Exploring a minibinder interface with a GNAT family acetyltransferase

The starting design is a 70-residue minibinder that lays its first strand alongside a strand of its target, a GNAT family acetyltransferase from Eubacteriales. All structures and binding effects here are computed, and none is measured by experiment.

Target sequence: MVLAAARNEADKRIGGSDMFQMRYLAESDKEYWYTLDKHLPEAEFIKKVTDKRGYIILDDEKPIGILRYNMFWDNTPFLTLIYIDFAYHKKGYGRKAMEFWENEMFMVKAL

Starting design: GKRRVFVYFLVVGDDEEDFREYREEMEERLNRRFPDADFKVGLEFLDPDDDEDPDERAERIAEEIRREYA

Folding the sequences together gives this model.
């Protein structure tokens, strides 16, 4: 088993506007979150913040989407919801979010 | 038997071909990197105007997967 550590995005530019970022969801993100994910109960929103199972997707520090996930079996990631704001479709942000999340959950780069 | 690992993406986005390419690449990559596991990566696109709760949809998907690979 290797440790999961996704620290490589800070050291180089990532596609889109060259400023693609993802960060953990915070309670202060609630207003933005619910412009996209209208069905999530508030109690579950708080759990996503507490358990670090939610993210804000950013381009040049501007929110452009969200990601959240649940694990259903023995900590195996199972279901991941990605919601890219319509204004930012067809720019490759969805693929970048999937790549980021995969590296967080499964991939550890040797440093 | 190999350990089975299921990863399923529910996506609101309209670049479907790119997501489908990534799904295939991810599944191949994970199975190559972790040869003691059998990864299945799924992908489904959601209509943002659909009033179905994504978590309820997720539970049905999980049930279908359990039945298929039990």
């Amino acid at each position: 088993m290797v440790l999961a550590a996704a620290r490589n995005e800070a050291d180089k530019r990532i596609g889109g506007s060259d400023m693609f970022q993802m960060r953990y969801l915070a309670e202060s993100d609630k207003e933005y979150w619910y412009t996209l994910d209208k069905h999530l109960p508030e109690a579950e929103f708080i759990k996503k913040v507490t358990d670090k199972r939610g993210y804000i997707i950013l381009d040049d520090e501007k929110p452009i989407g969200i990601l959240r996930y649940n694990m259903f079996w023995d900590n195996t990631p199972f279901l991941t919801l990605i919601y890219i704001d319509f204004a930012y479709h067809k720019k490759g942000y969805g693929r970048k979010a999937m790549e980021f999340w995969e590296n967080e959950m499964f991939m550890v780069k040797a440093l | 038997g190999k350990r089975r690992v299921f990863v399923y993406f529910l996506v609101v986005g309209d670049d479907e071909e790119d997501f489908r390419e990534y799904r295939e690449e991810m599944e191949e990559r994970l199975n190559r990197r972790f040869p003691d596991a059998d990864f299945k990566v799924g992908l489904e696109f959601l209509d943002p105007d659909d009033d179905e709760d994504p978590d309820e949809r997720a539970e049905r998907i999980a049930e279908e997967i359990r039945r298929e690979y039990a």

The strands pair through backbone hydrogen bonds between target Phe78 and Ile84. The binder's first helix follows the target helix carrying Arg95, Met98, Glu102 and Phe106, while its second reaches target His39, Arg68 and Trp73. Below, residues belong to the binder unless introduced as the target's. Each design is built on and compared with the reference, the best design so far.

Do tyrosine in place of Glu25 and tryptophan in place of Ile61 improve complementarity? Glu25 forms a salt bridge with target Arg95; Ile61 has no lasting target contact.

Prediction: No, binding worsens. Trp61 rests against target Phe78, but Tyr25 only grazes target Arg95 and the strand pairing shifts. The lost charge pair may outweigh the new packing.

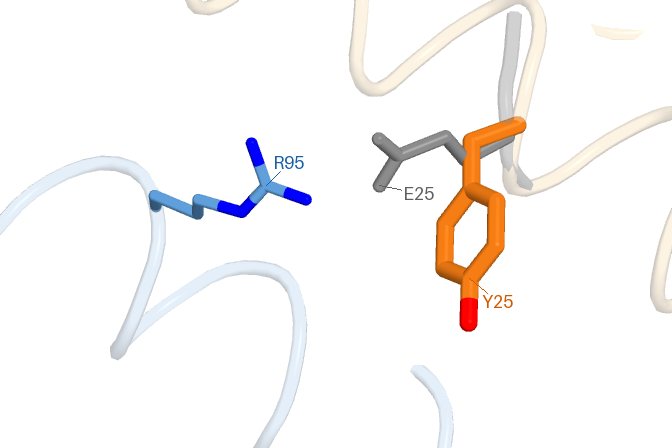
Tyrosine (orange) in place of Glu25 (gray), with target Arg95 (blue). In every panel, a dashed line is a polar contact in that particular model; the text follows the consensus of the predictions, so the two can differ.

How do glutamine in place of Pro48 and glutamate in place of Asp55 change binding? Pro48 brushes target Tyr83, and Asp55 pairs with target Arg68.

Prediction: They leave binding about as it is. Gln48 skims target Leu36, and Glu55 keeps the salt bridge, suggesting that either acid serves.

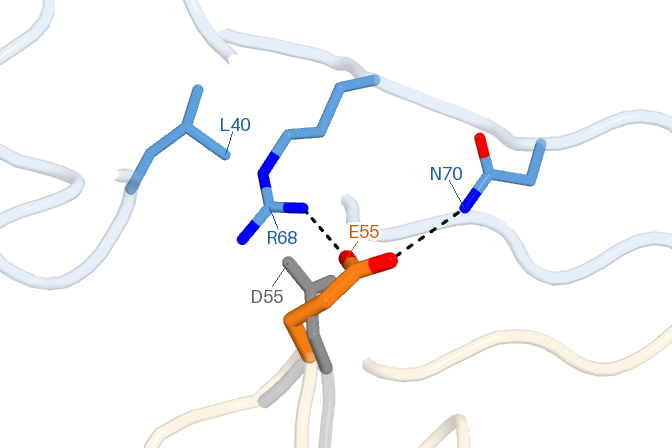
Glutamate in place of Asp55, with target Leu40, Arg68 and Asn70.

Do proline in place of Asp14, isoleucine in place of Leu30 and glutamate in place of Ile61 help or hurt? Asp14 touches target His89 and Lys90, Leu30 meets target Phe106, and Ile61 has no regular partner.

Prediction: They hurt. Ile30 keeps its contact and Glu61 gains none. Pro14 loses target Lys90 and a backbone hydrogen bond to target His89, which may contribute alongside shifted strand pairing.

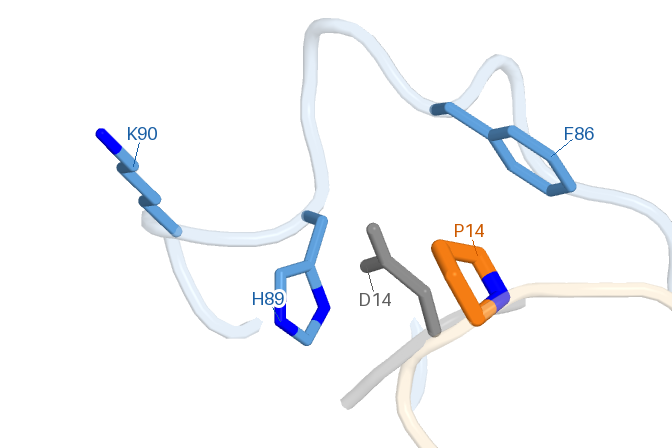
Proline in place of Asp14, with target His89 and Lys90.

Do histidine in place of Gly13, asparagine in place of Met26 and tyrosine in place of Phe34 improve the fit? Gly13 grazes target His89; Met26 and Phe34 both lean on target Phe106.

Prediction: No, binding worsens. His13 stays marginal and Tyr34 adds target Ala110. Asn26 hydrogen-bonds to target Glu102 but leaves target Phe106. Reduced hydrophobic cover and lost strand bonds are plausible causes.

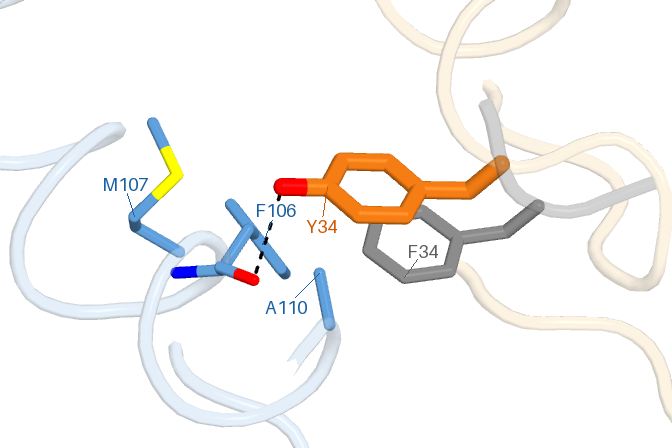
Tyrosine in place of Phe34, with target Phe106 and Ala110.

How do glutamate in place of Tyr8, serine in place of Asp14 and tryptophan in place of Phe34 affect binding? Tyr8 lies against target Leu79, Asp14 against target His89 and Lys90, and Phe34 against target Phe106.

Prediction: They erode binding. Glu8 turns to target Phe78, Ser14 hydrogen-bonds to target His89, and Trp34 keeps its partner. Positions 8 and 10 stop packing against target Leu79, possibly loosening the strand.

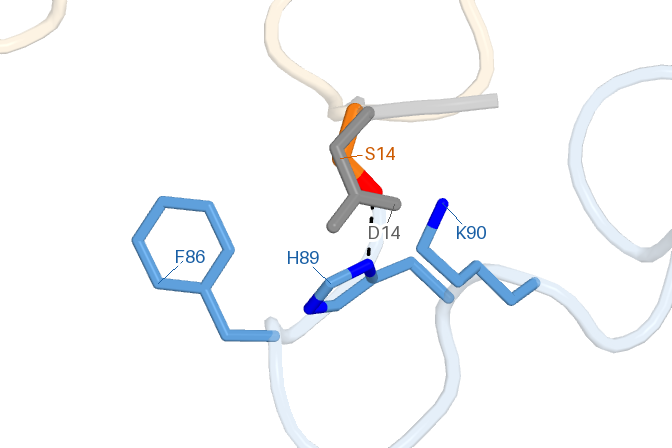
Serine in place of Asp14, with target His89 and Lys90.

Do isoleucine in place of Arg29 and leucine in place of Asp53 help or hurt? Arg29 forms a salt bridge with target Glu102; Asp53 brushes target His39.

Prediction: They hurt badly. The binder can no longer be placed reliably, so its new contacts are unknown. Removing the salt bridge may be part of the cause.

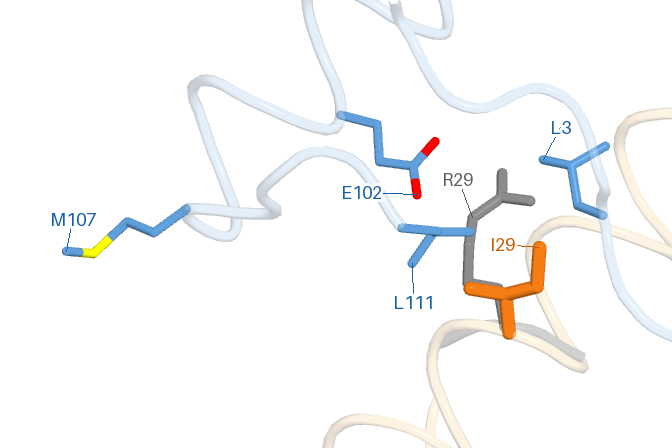
Isoleucine in place of Arg29, with target Glu102 and Met107.

Do lysine in place of Phe6, tyrosine in place of Phe9 and valine in place of Asp55 improve complementarity? Phe6 skims the target strand, Phe9 nestles among target Thr80, Ile82, Met98 and Trp101, and Asp55 pairs with target Arg68.

Prediction: No, binding worsens greatly. Lys6 stays peripheral, Tyr9 meets target Leu79 and Met98, and Val55 loses the salt bridge. That loss and a hydroxyl in greasy surroundings could both be costly.

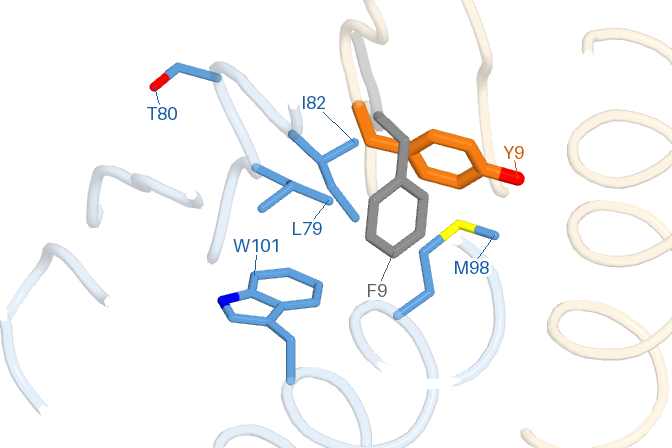
Tyrosine in place of Phe9, with target Leu79, Met98 and Trp101.

What do alanine in place of Arg29 and isoleucine in place of Leu30 do to binding? The old residues engage target Glu102 and Phe106, respectively.

Prediction: They erode it. Ile30 still meets target Phe106, but Ala29 loses touch with the target, making the missing salt bridge the likelier cause.

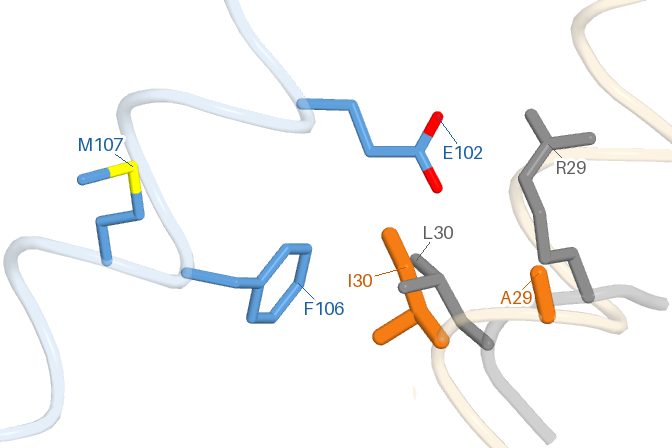
Alanine in place of Arg29 and isoleucine in place of Leu30, with target Glu102 and Phe106.

Do histidine in place of Tyr8 and leucine in place of Phe19 help or hurt? Tyr8 pairs with the target strand beside its Leu79; Phe19 covers target Gly94 and Met98.

Prediction: They help, and this design becomes the reference. His8 preserves the strand contacts, while Leu19 adds target Arg95. The smaller leucine may sit more snugly against the target helix.

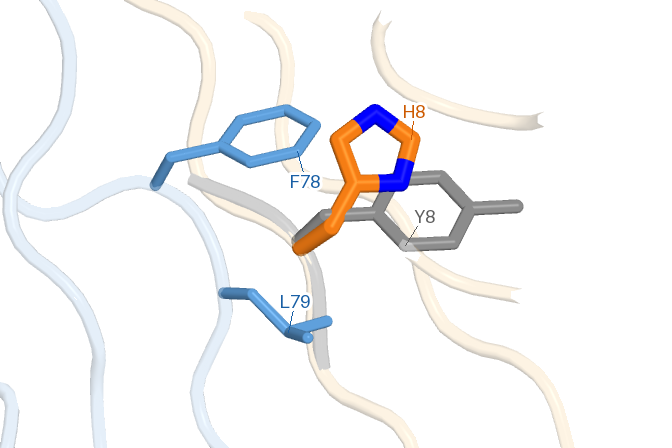
Histidine in place of Tyr8, with target Phe78 and Leu79.

Do isoleucine in place of Leu19, histidine in place of Tyr22 and aspartate in place of Glu52 improve the fit? Leu19 and Tyr22 touch target Arg95 and Met98, Tyr22 hydrogen-bonds to target Glu102, and Glu52 grazes target His39.

Prediction: No, binding worsens. Asp52 changes little, but Ile19 loses target Arg95 and His22 lacks the hydrogen bond, probably weakening the contact between helices.

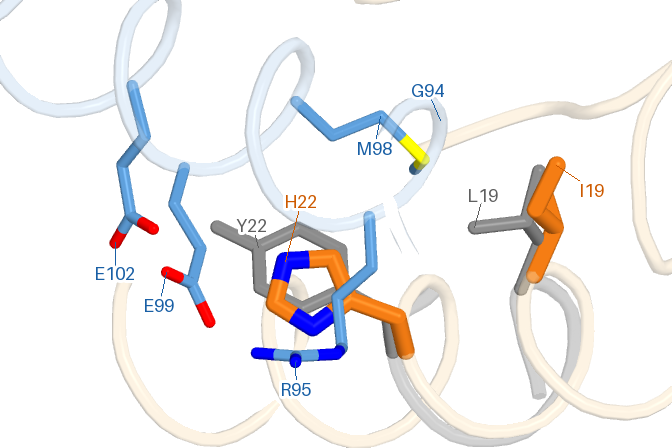
Isoleucine in place of Leu19 and histidine in place of Tyr22, with target Arg95, Met98 and Glu102.

How do arginine in place of Val5, isoleucine in place of Phe9 and tryptophan in place of Phe39 change binding? Val5 brushes target Thr76, Phe9 sits by target Met98 and Trp101, and Phe39 meets target Phe106.

Prediction: They boost binding, giving a new reference. Arg5 and Arg3 form salt bridges with target Asp74, Ile9 touches target Leu79 and Met98, and Trp39 retains target Phe106. Strand pairing shifts to target Leu79. Charge pairing and repacking may both contribute.

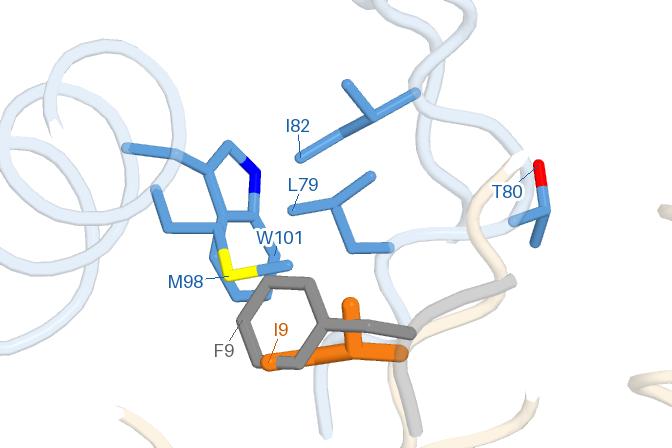
Isoleucine in place of Phe9, with target Leu79, Met98 and Trp101.

Do leucine in place of Phe6 and isoleucine in place of Leu10 help or hurt? Phe6 skims target Thr76 and Phe78; Leu10 rests on target Thr80.

Prediction: They hurt. Leu6 settles against target Phe78, while Ile10 keeps its backbone bonds but loses target Thr80. Branching nearer the backbone may suit position 10 poorly.

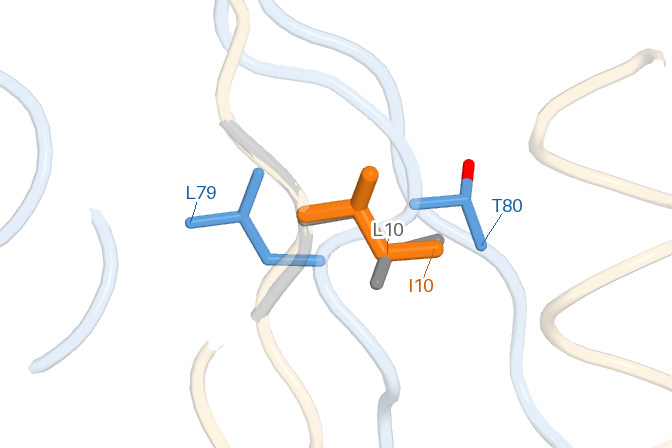
Isoleucine in place of Leu10, with target Leu79 and Thr80.

Do leucine in place of Val11, tryptophan in place of Asp18 and isoleucine in place of Arg33 improve complementarity? The old residues contact target Ile82, Arg95 and Met107, respectively.

Prediction: No, binding worsens. Leu11 keeps its partner and Ile33 meets target Val108. Trp18 spreads over target Gly94, Arg95 and Met98, apparently without repaying lost salt bridges and backbone bonds.

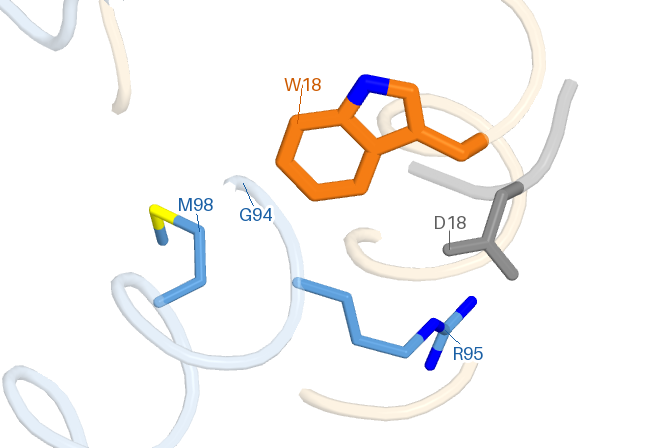
Tryptophan in place of Asp18, with target Gly94, Arg95 and Met98.

How do asparagine in place of Trp39 and alanine in place of Leu43 affect binding? Trp39 leans on target Phe106; Leu43 just reaches target Met98.

Prediction: They erode binding. Neither new residue holds a target contact, and the salt bridges to target Asp74 disappear. Shrinking both side chains probably removes supporting hydrophobic packing.

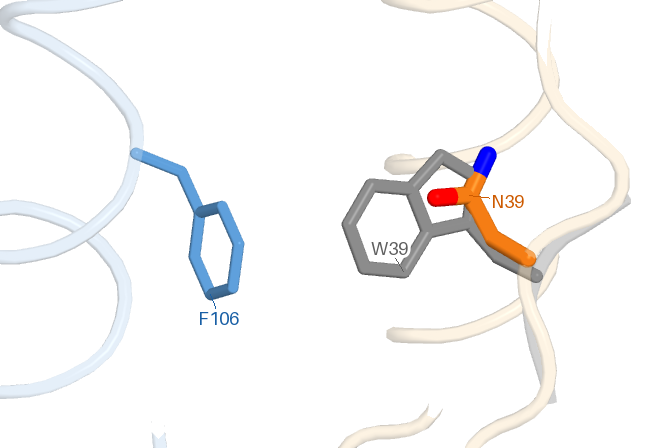
Asparagine in place of Trp39, with target Phe106.

Do glutamine in place of Leu10 and methionine in place of Asp50 help or hurt? Leu10 rests on target Thr80, and Asp50's backbone hydrogen-bonds to target His39.

Prediction: They help, and both join the reference. Met50 keeps the backbone bond, while Gln10 adds a hydrogen bond to the backbone of target Thr80. Its amide may reinforce the strand pairing as leucine cannot.

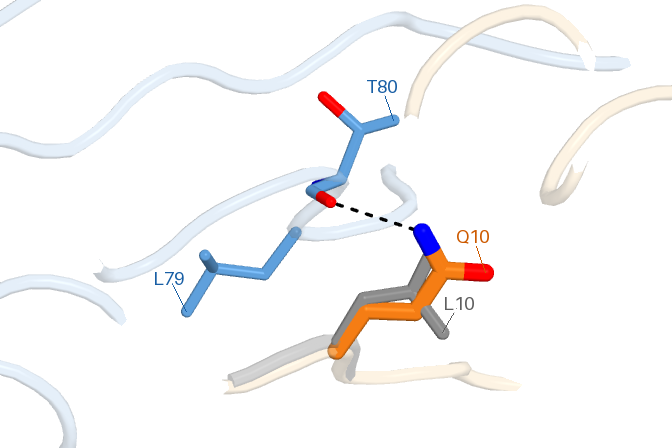
Glutamine in place of Leu10, with target Leu79 and Thr80.

Do glutamate in place of Arg5, valine in place of Asp14 and leucine in place of Met50 improve the fit? Hydrogen bonds now link Arg5 to target Thr76, Asp14 to target His89, Lys90 and Gly94, and Met50 to target His39.

Prediction: No, binding is essentially unchanged. Glu5 only brushes its partner, and Leu50 keeps the backbone bond. Val14 nestles against target Ile82 and Gly94, perhaps offsetting lost polar contacts.

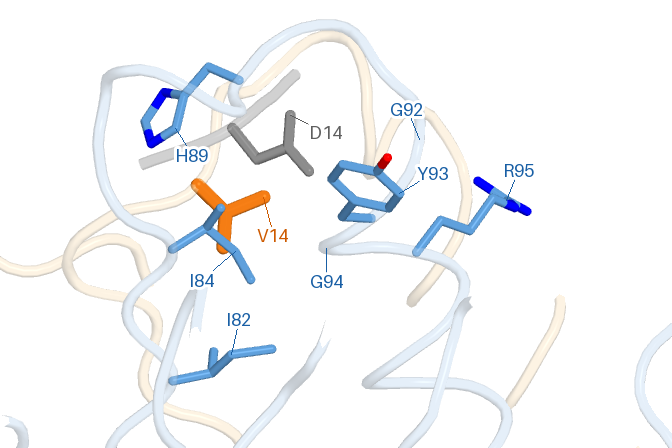
Valine in place of Asp14, with target Ile82, His89 and Gly94.

What do glutamine in place of Glu21 and leucine in place of Ile65 do to binding? Glu21 grazes target Arg95; Ile65 skims target Trp73 and Phe78.

Prediction: They leave it much as it is. The same faint contacts persist, suggesting that both positions are peripheral.

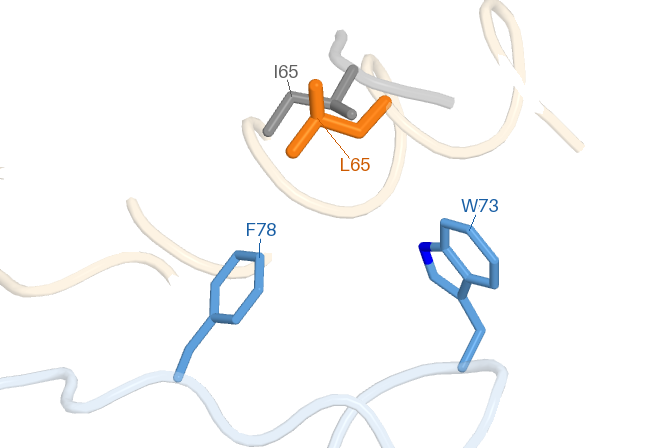
Leucine in place of Ile65, with target Trp73 and Phe78.

Do asparagine in place of Asp18 and valine in place of Ile65 help or hurt? Asp18 forms a salt bridge with target Arg95; Ile65 lightly touches target Trp73 and Phe78.

Prediction: Neither, to any clear degree. Val65 stays marginal, and Asn18 hydrogen-bonds to target Arg95, which may compensate for the missing charge.

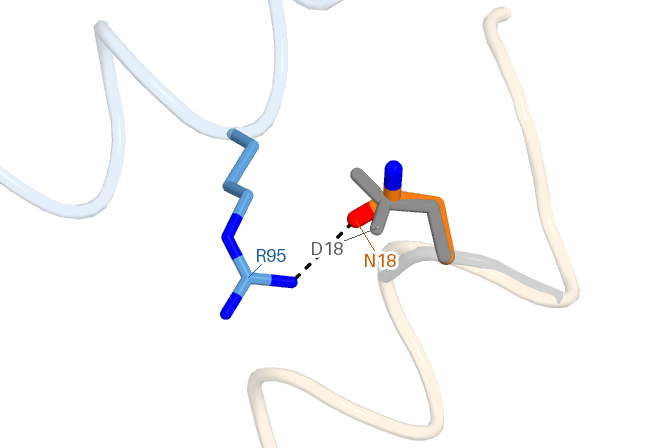
Asparagine in place of Asp18, with target Arg95.

Do phenylalanine in place of Ile9, glutamine in place of Met50 and leucine in place of Ala62 improve complementarity? Ile9 touches target Leu79 and Met98, Met50's backbone bonds to target His39, and Ala62 meets target Phe72 and Phe78.

Prediction: No, binding worsens. Those contacts persist and Phe9 adds target Trp101, although Val12 loses target Leu81. The contacts offer no clear explanation.

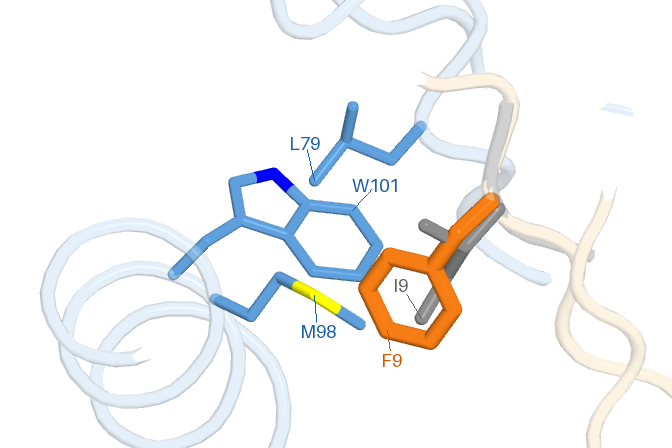
Phenylalanine in place of Ile9, with target Leu79, Met98 and Trp101.

The best design overall carries forward Arg5, His8, Ile9, Gln10, Leu19, Trp39 and Met50. Its interface is confidently modelled, and it is predicted to bind far better than the start.

Final design: GKRRRFVHIQVVGDDEEDLREYREEMEERLNRRFPDADWKVGLEFLDPDMDEDPDERAERIAEEIRREYA

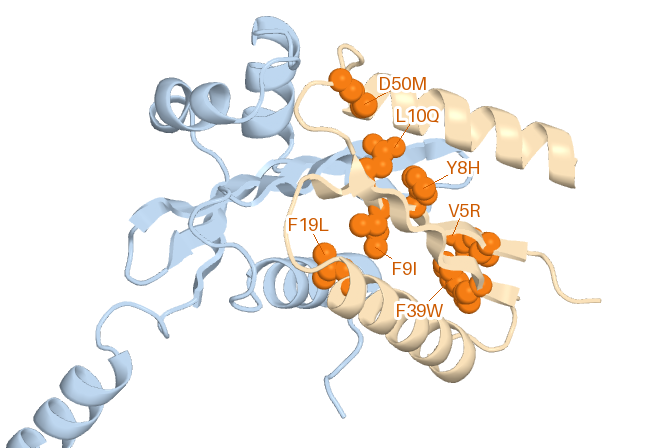
The final complex, with the target pale blue, the binder pale orange and side chains changed from the start as orange spheres.

Because substitutions come in groups, lessons about single positions remain inferences. The predictions favor a strand paired with the target through positions 8, 10 and 12, with isoleucine at 9 and a hydrogen-bonding glutamine at 10. Along the target helix, they favor leucine at 19, tyrosine at 22 and arginine at 29, with hydrophobic residues at 26, 30, 34 and 39 surrounding target Phe106. Target Arg95 appears to suit glutamate at 25 and aspartate or asparagine at 18, while target Arg68 accepts either acid at 55.

The predictions argue against trading the salt bridges at 25, 29 and 55 for uncharged side chains, placing small polar residues beside target Phe106, or introducing tyrosine at 9, proline at 14 or tryptophan at 18.